The starting design was a 91-residue minibinder that laid a four-stranded sheet against helices and loops of its target, a bacterial 2-amino-4-hydroxy-6-hydroxymethyldihydropteridine pyrophosphokinase. Nothing here was measured: structures and outcomes alike were computed.

Target sequence: MSSQPSPQKCSHYAIVSVGTNIEPEINLQKSRAILQAEMTLLGEAKVIQTAPDGYQLQPDFLNGAYYVGTELTYEAFNQYLKDVEKRLGRVKGPIKSGPRCIDLDIIVWDGEVVHDDYRQNKHYVVDPVNELLDRFQIAIEPR

Starting binder sequence: MTLEELKEFISKILKEINEKYKDKLTIEEVGKILFEKVKEKFPNEAGYEFYFDEETNTVYIIVETKNGEILITLLYDSETKKIFKHFAFKE

Folding the sequences together gives this model.
Amino acid sequence: MSSQPSPQKCSHYAIVSVGTNIEPEINLQKSRAILQAEMTLLGEAKVIQTAPDGYQLQPDFLNGAYYVGTELTYEAFNQYLKDVEKRLGRVKGPIKSGPRCIDLDIIVWDGEVVHDDYRQNKHYVVDPVNELLDRFQIAIEPR
Amino acid sequence: MTLEELKEFISKILKEINEKYKDKLTIEEVGKILFEKVKEKFPNEAGYEFYFDEETNTVYIIVETKNGEILITLLYDSETKKIFKHFAFKE
Repeated sequence: MSSQPSPQKCSHYAIVSVGTNIEPEINLQKSRAILQAEMTLLGEAKVIQTAPDGYQLQPDFLNGAYYVGTELTYEAFNQYLKDVEKRLGRVKGPIKSGPRCIDLDIIVWDGEVVHDDYRQNKHYVVDPVNELLDRFQIAIEPR
Repeated sequence: MTLEELKEFISKILKEINEKYKDKLTIEEVGKILFEKVKEKFPNEAGYEFYFDEETNTVYIIVETKNGEILITLLYDSETKKIFKHFAFKE
């Protein structure tokens, strides 16, 4: 009887949605590189192109998701994702003045859905997240 | 100075701060001590900036070197009482 390969052991596991319409291929690649260097990047969903939700006079988005292991607790990991957004949006100079060029949101945290975009069935969030849930056999609780 | 020199120094000073103060300082206070130590240790860089973001409880220290800008981020996890730090370099 085979044992499963040892998975990476982390204190917590998250599925993070990603969206960007500002140099989107570049900013997706940078966000992936940061998460891979600083956290445990376990998987990445297929990138999809979507029309803007809300204000329609902006470019289309690229959307995806990351399956990430972390030693940070929920609040600290949320702070960390906001920090990554600021780092990617920063031009040289004070951090607070940089434009936001990427959205990184926790959608699933330790098997629990924690974000309304998933609950509201927004396809640009649900589709990438469900791909990772299926691929990694992650059971979620309904919320 | 180089990114590796700065990383080593920051790790050393954060360890010293933790030994002396334990959990008695806020992350902003830790950041201010670290910022002054960085300026003291590496006094010949082109610029130094400190920023504290109250919304995210995160410290940013920016050092402008001849080769580019180093951003130091200190993030505090209040549940584990650990400081996470990371560095970015931009030419």

On one side, binder Tyr51, Glu64 and Glu69 met a positively charged target loop running from Arg90 to Lys96. In the middle, binder Asp53, Tyr60, Leu71 and Leu75 lay along the target's helical stretch from Ala76 to Arg87. On the other side, binder Asp77, Phe84 and His86 reached target Thr73, Leu72 and Glu38, respectively. Each mutant made one swap in the binder, starting from the best design so far, and was compared with that design.

The first mutant, L71E, put an acid on the binder's third strand, where Leu71 had rested against target Arg87 and Ile95. It was predicted to bind worse and was dropped. No reliable bound arrangement emerged. Despite the nearby arginine, this spot probably suited a nonpolar side chain that could cover the isoleucine.

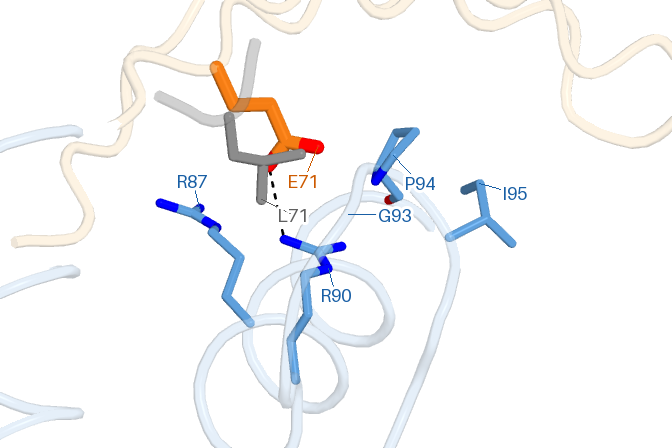
The L71E swap, with the old side chain in gray, the new one in orange, and target residues including Arg87, Arg90 and Ile95 in blue. Throughout, dashed lines are the polar contacts of just the one model drawn; some don't hold up in repeat predictions, and the text doesn't count them.

Y51E put an acid on the first strand, where binder Tyr51 had leaned on target Ile95 and Lys96. This mutant was predicted to bind far better and became the best design so far. Glu51 lay against target Pro94, Ile95 and Lys96 and hydrogen-bonded to the backbone of the latter two. Target Lys96 also gained a hydrogen bond with the backbone of binder Phe52 and a contact with binder Asp53, while binder Glu55 paired with target Lys82. In exchange, binder Glu64 and Glu69 let go of target Lys92, and binder His86 left target Tyr80. A carboxylate readily accepts hydrogen bonds from backbone amides, which probably let it fasten the loop against the strand.

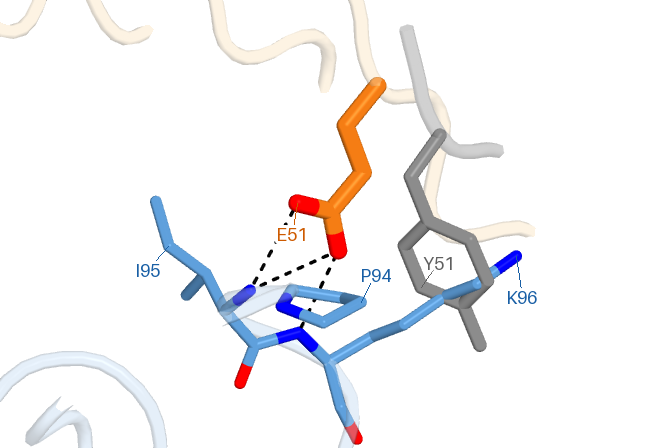
The Y51E swap beside target Pro94, Ile95 and Lys96.

E55H changed a binder loop residue that had formed salt bridges with target Lys82 and Lys86. The swap was predicted to be very harmful. The binder could no longer be placed with certainty, perhaps because a shorter, mostly neutral histidine was a poor partner for the lysines.

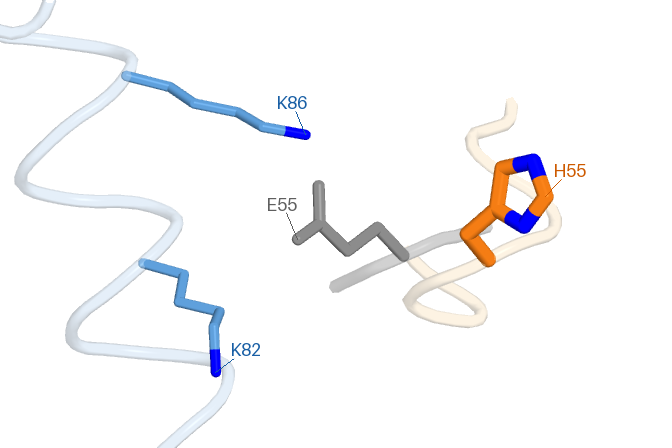
The E55H swap with target Lys82 and Lys86.

In F52L, leucine replaced binder Phe52, a first-strand residue whose backbone had hydrogen-bonded to target Lys96. The mutant was predicted to bind much worse. That bond survived, so the contacts did not explain the result. The ring may have supported the binder's own fold.

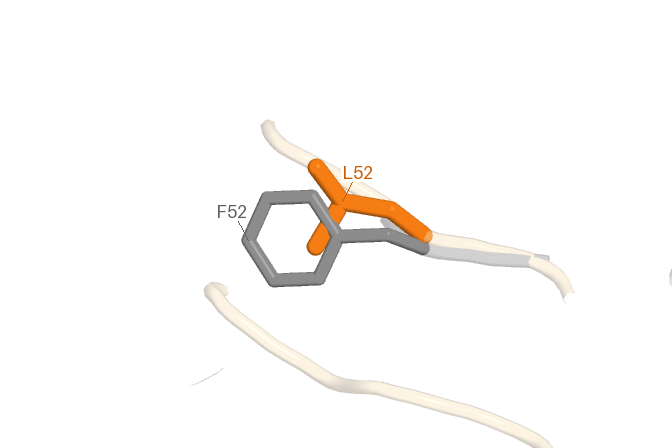
The F52L swap, with no target residue close enough to be drawn.

Binder Asp77, on the third strand, had hydrogen-bonded to both the side chain and backbone of target Thr73 and touched target Ala76. Swapping it for tryptophan, D77W, was predicted to do severe harm. The modelled complex was unreliable. A bulky indole presumably could not reproduce the bonds of a compact carboxylate.

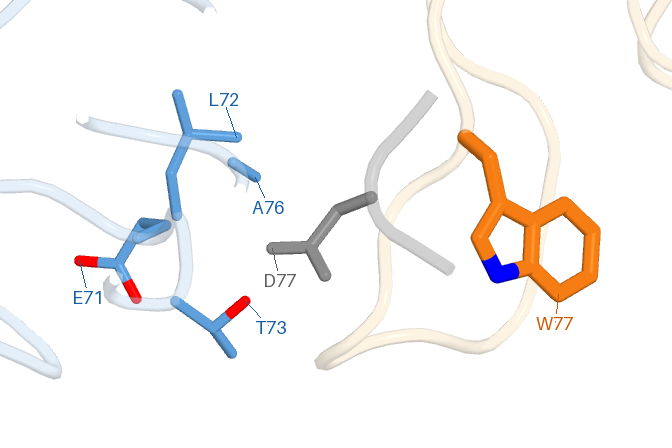
D77W laid onto the earlier design's pose, near target Leu72, Thr73 and Ala76.

E51F placed an aromatic ring where binder Glu51 had bonded to the backbone of target Ile95 and Lys96. Predicted binding was far worse. Phe51 touched only target Ile95. The binder regained its contacts with target Lys92, but lost those that its Phe52 and Asp53 had made with target Lys96, along with the salt bridge to target Lys82. This suggested that the neighboring contacts depended on the glutamate holding the loop.

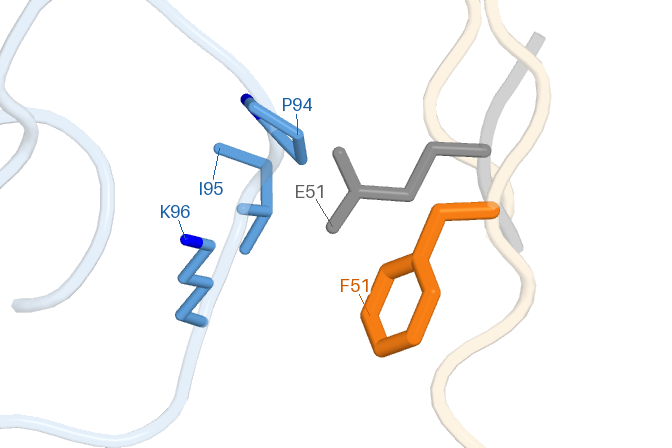
The E51F swap next to target Pro94, Ile95 and Lys96.

E69D shortened a third-strand acid of the binder that had paired with target Arg90. The mutant was predicted to bind much worse, and its position on the target was uncertain. Since the charge was unchanged, the reach given by one extra methylene group may have mattered.

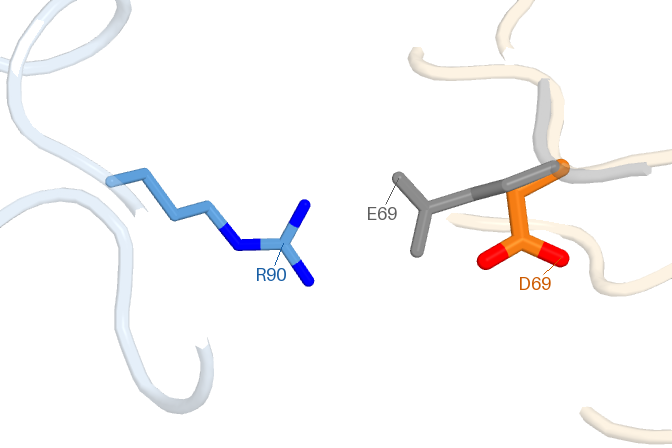
E69D superimposed on the earlier design's pose, with target Arg90.

L75W enlarged binder Leu75, which in the best design so far sat on the third strand against target Leu72 and Tyr80. This swap was predicted to be strongly harmful. There was no dependable complex to inspect, but tryptophan was plausibly too large for a nonpolar patch that leucine fitted.

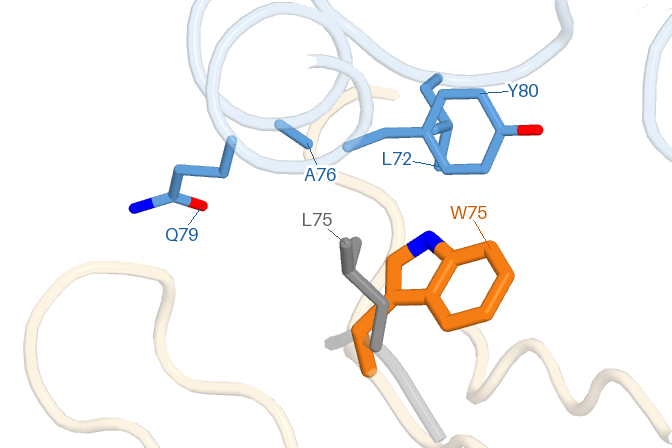
L75W laid onto the earlier design's pose, among target Leu72, Ala76, Gln79 and Tyr80.

E51K reversed the charge of binder Glu51, which had nestled against target Pro94, Ile95 and Lys96. The mutant was predicted to bind far worse and found no well-defined placement. Lysine cannot accept hydrogen bonds from backbone amides through its charged side chain, and the positive loop probably repelled it as well.

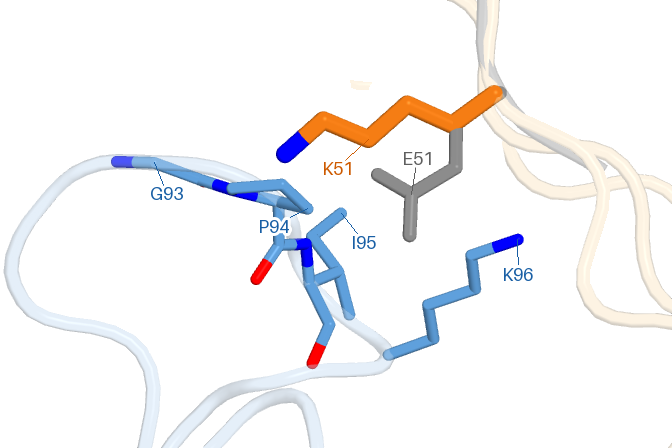
E51K superimposed on the earlier design's pose, beside target Gly93 through Lys96.

With E51V, a small branched side chain replaced the same glutamate and its bonds to the target loop's backbone. The swap was predicted to be very harmful. Val51 only grazed target Ile95. Binder Glu49 reached target Pro94 and the contacts with target Lys92 returned, but the neighboring links to target Lys96 and the salt bridge to target Lys82 disappeared. Merely being smaller than tyrosine was apparently not enough.

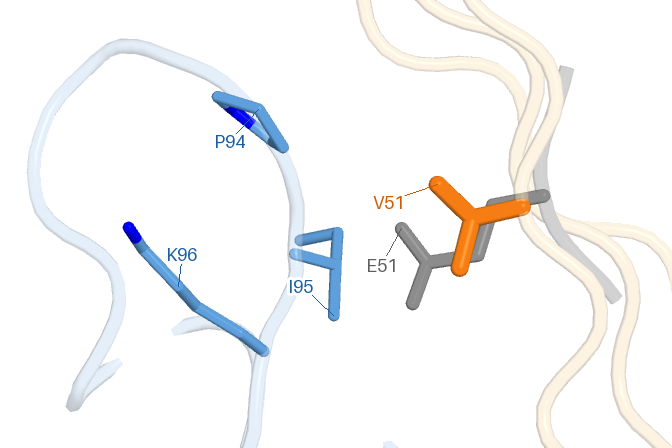
The E51V swap with target Pro94, Ile95 and Lys96.

Y60G removed the side chain of binder Tyr60, on the second strand, which had hydrogen-bonded to target Asp83 and pressed against target Arg87 and Ile95. The mutant was predicted to bind worse. Gly60 made no consistent contact, binder Leu71 parted from target Ile95, and binder Glu55 lost target Lys82. The tyrosine probably filled the center of the interface, and glycine may also have loosened the strand.

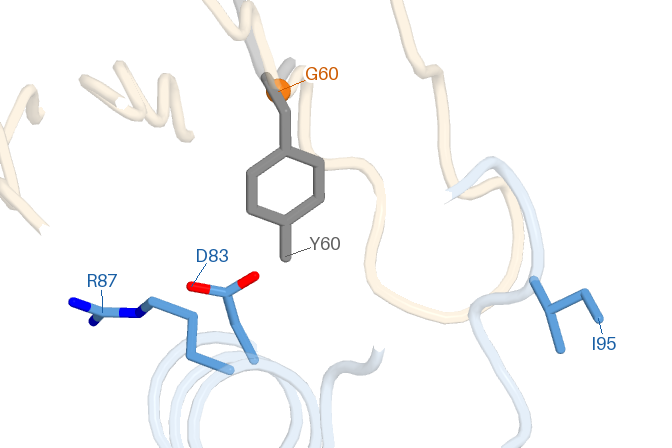
The Y60G swap facing target Asp83, Arg87 and Ile95.

E51W brought the largest aromatic side chain to the spot where binder Glu51 had met target Pro94, Ile95 and Lys96. Binding was predicted to be much worse. Trp51 rested on target Lys96 alone, and binder Phe52, Asp53 and Glu55 lost the same contacts as in E51F. Extra surface seemed no substitute for hydrogen bonds to the backbone.

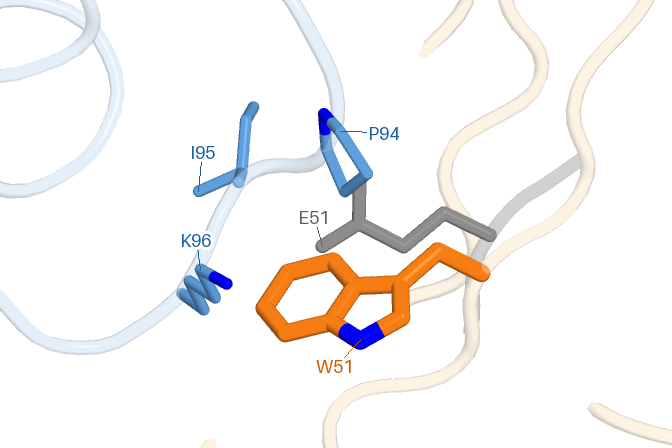
The E51W swap alongside target Pro94, Ile95 and Lys96.

On the fourth strand, binder His86 had hydrogen-bonded to target Glu38 and Arg87 in the best design so far. Its swap to glutamate, H86E, was predicted to be highly harmful. No trustworthy arrangement resulted, possibly because the new acid was repelled by target Glu38 and nearby Asp83.

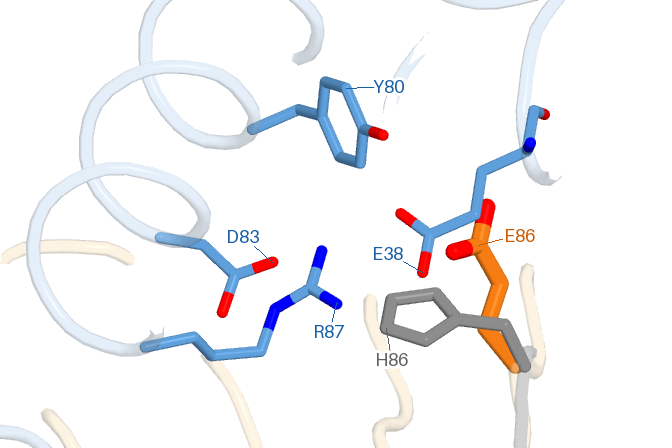
H86E laid onto the earlier design's pose, with target Glu38, Tyr80, Asp83 and Arg87.

H86F exchanged the same histidine, with its bonds to target Glu38 and Arg87, for a nonpolar ring. This mutant was predicted to bind better, making Y51E+H86F the best design so far. Phe86 settled against target Glu38, Met39 and Tyr80, while binder Phe84 shifted from target Met39 to target Glu71. The methionine and tyrosine probably offered a greasy surface that rewarded packing more than polar bonds. The salt bridge from binder Glu55 to target Lys82 was lost, so that pairing appeared dispensable.

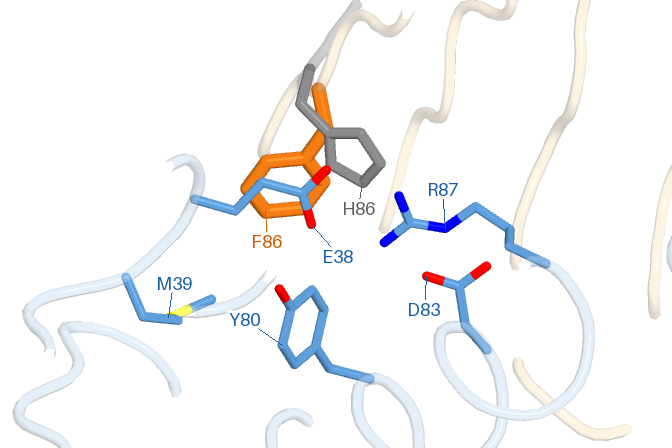
The H86F swap among target Glu38, Met39, Tyr80, Asp83 and Arg87.

With Phe86 in place, E51Y restored the original tyrosine where binder Glu51 had bonded to the backbone of target Ile95 and Lys96. The reversal was predicted to be harmful. Tyr51 touched only target Ile95, and although binder Glu69 regained target Lys92, binder Phe52 and Asp53 lost target Lys96. The glutamate's hold on the loop thus seemed to matter with either residue at position 86.

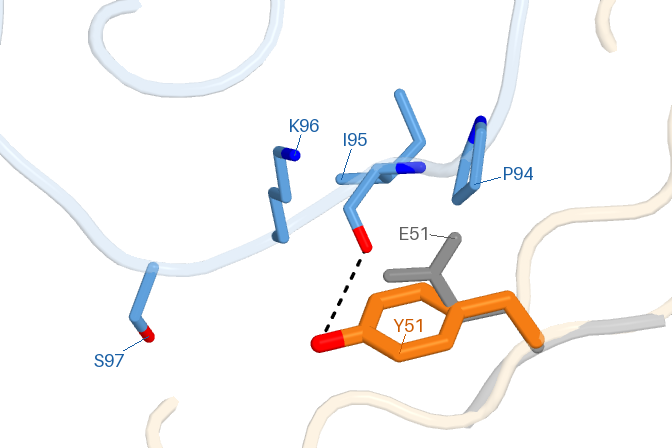
The E51Y swap near target Pro94, Ile95, Lys96 and Ser97.

E51V was then made in the Phe86 design, replacing the glutamate that lay along target Pro94 to Lys96. It was predicted to bind worse. Val51 again scarcely reached target Ile95. Binder Glu49 and Leu75 picked up target Pro94 and Gln79, respectively, but the links to target Lys96 went, as did the contact between binder Tyr60 and target Arg87. Valine presumably had neither the reach nor the polarity to secure the loop.

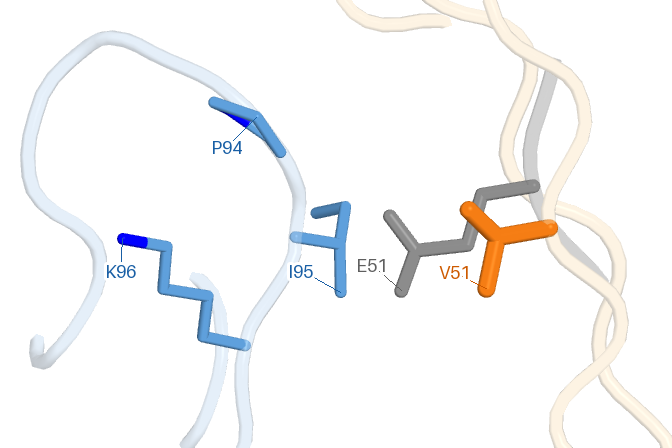
The E51V swap in the Phe86 design, with target Pro94, Ile95 and Lys96.

D77S put a small hydroxyl side chain where binder Asp77 had bonded to target Thr73 and touched target Ala76. The swap was predicted to be very harmful, and it left the binder's placement in doubt. With both serine and tryptophan faring badly, the site probably depended on the carboxylate itself, beyond any limit on size.

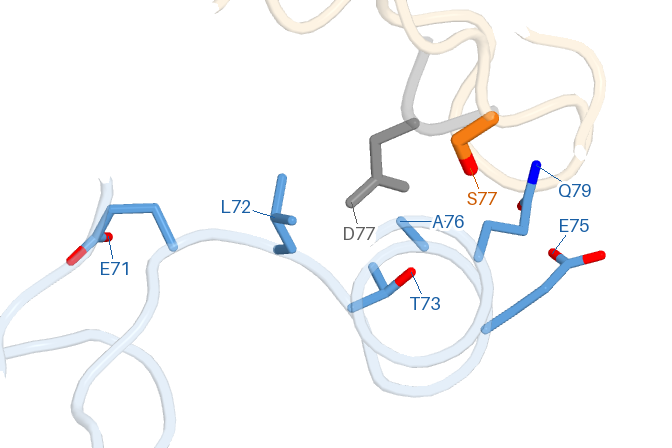
The D77S swap with nearby target residues, including Leu72, Thr73 and Ala76.

E51L substituted a nonpolar side chain of similar size for binder Glu51, the partner of the target backbone at Ile95 and Lys96. The mutant was predicted to bind worse. Leu51 still touched target Pro94 and Ile95, but made no hydrogen bonds to them. Binder Phe52 and Asp53 lost target Lys96, and binder Tyr60 lost target Arg87. Filling the space apparently did only part of the glutamate's job.

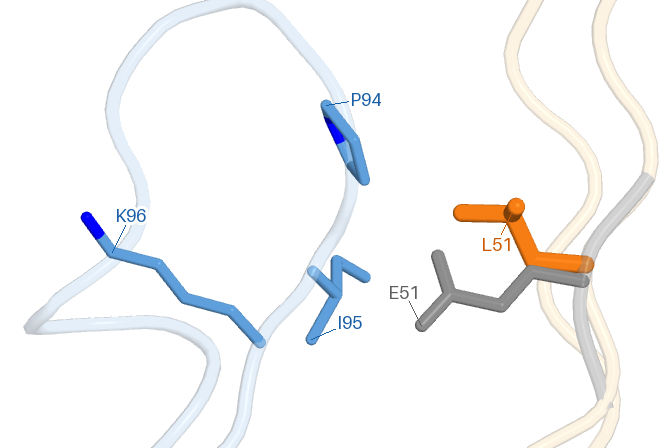
The E51L swap beside target Pro94, Ile95 and Lys96.

L75A trimmed binder Leu75, which had lain against target Leu72 and Tyr80, to a methyl group. Predicted binding was far worse, and no convincing complex formed in the model. Alanine likely left a gap where tryptophan had been too bulky, pointing to a need for a medium-sized side chain.

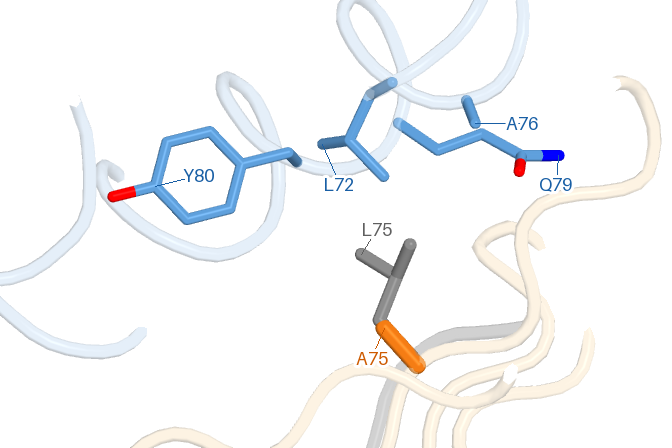
L75A superimposed on the earlier design's pose, with target Leu72, Ala76, Gln79 and Tyr80.

The best design overall was Y51E+H86F. It was predicted to bind far better than the starting design, and its interface was modelled with confidence.

Final binder sequence: MTLEELKEFISKILKEINEKYKDKLTIEEVGKILFEKVKEKFPNEAGYEFEFDEETNTVYIIVETKNGEILITLLYDSETKKIFKFFAFKE

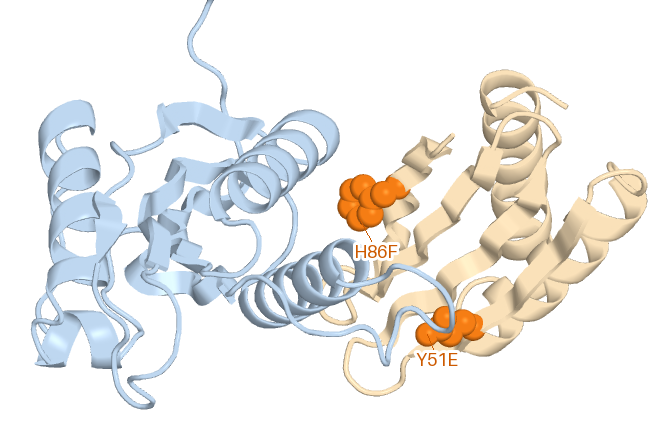
The whole final complex, with the target in pale blue, the binder in pale orange, and the side chains changed by Y51E+H86F as orange spheres.

Against this target, the predictions favored a glutamate at binder position 51, bonded to the backbone of target Ile95 and Lys96, and a phenylalanine at position 86, lying against target Met39 and Tyr80. Between them, they favored keeping a closely fitted center: binder Tyr60 on target Asp83, binder Leu71 on target Arg87 and Ile95, and binder Leu75 on target Leu72 and Tyr80. Around that center they preferred particular acids, with binder Asp77 at target Thr73, binder Glu69 at target Arg90 and binder Glu55 at target Lys86. Binder Phe52 was also worth keeping, although only its backbone met the target.

The predictions argued against aromatic, aliphatic or positive side chains at binder position 51, glutamate at 71 or 86, glycine at 60, and anything much larger or smaller than leucine at 75. They also disfavored giving up the acids at 55 and 77, or even shortening the one at 69.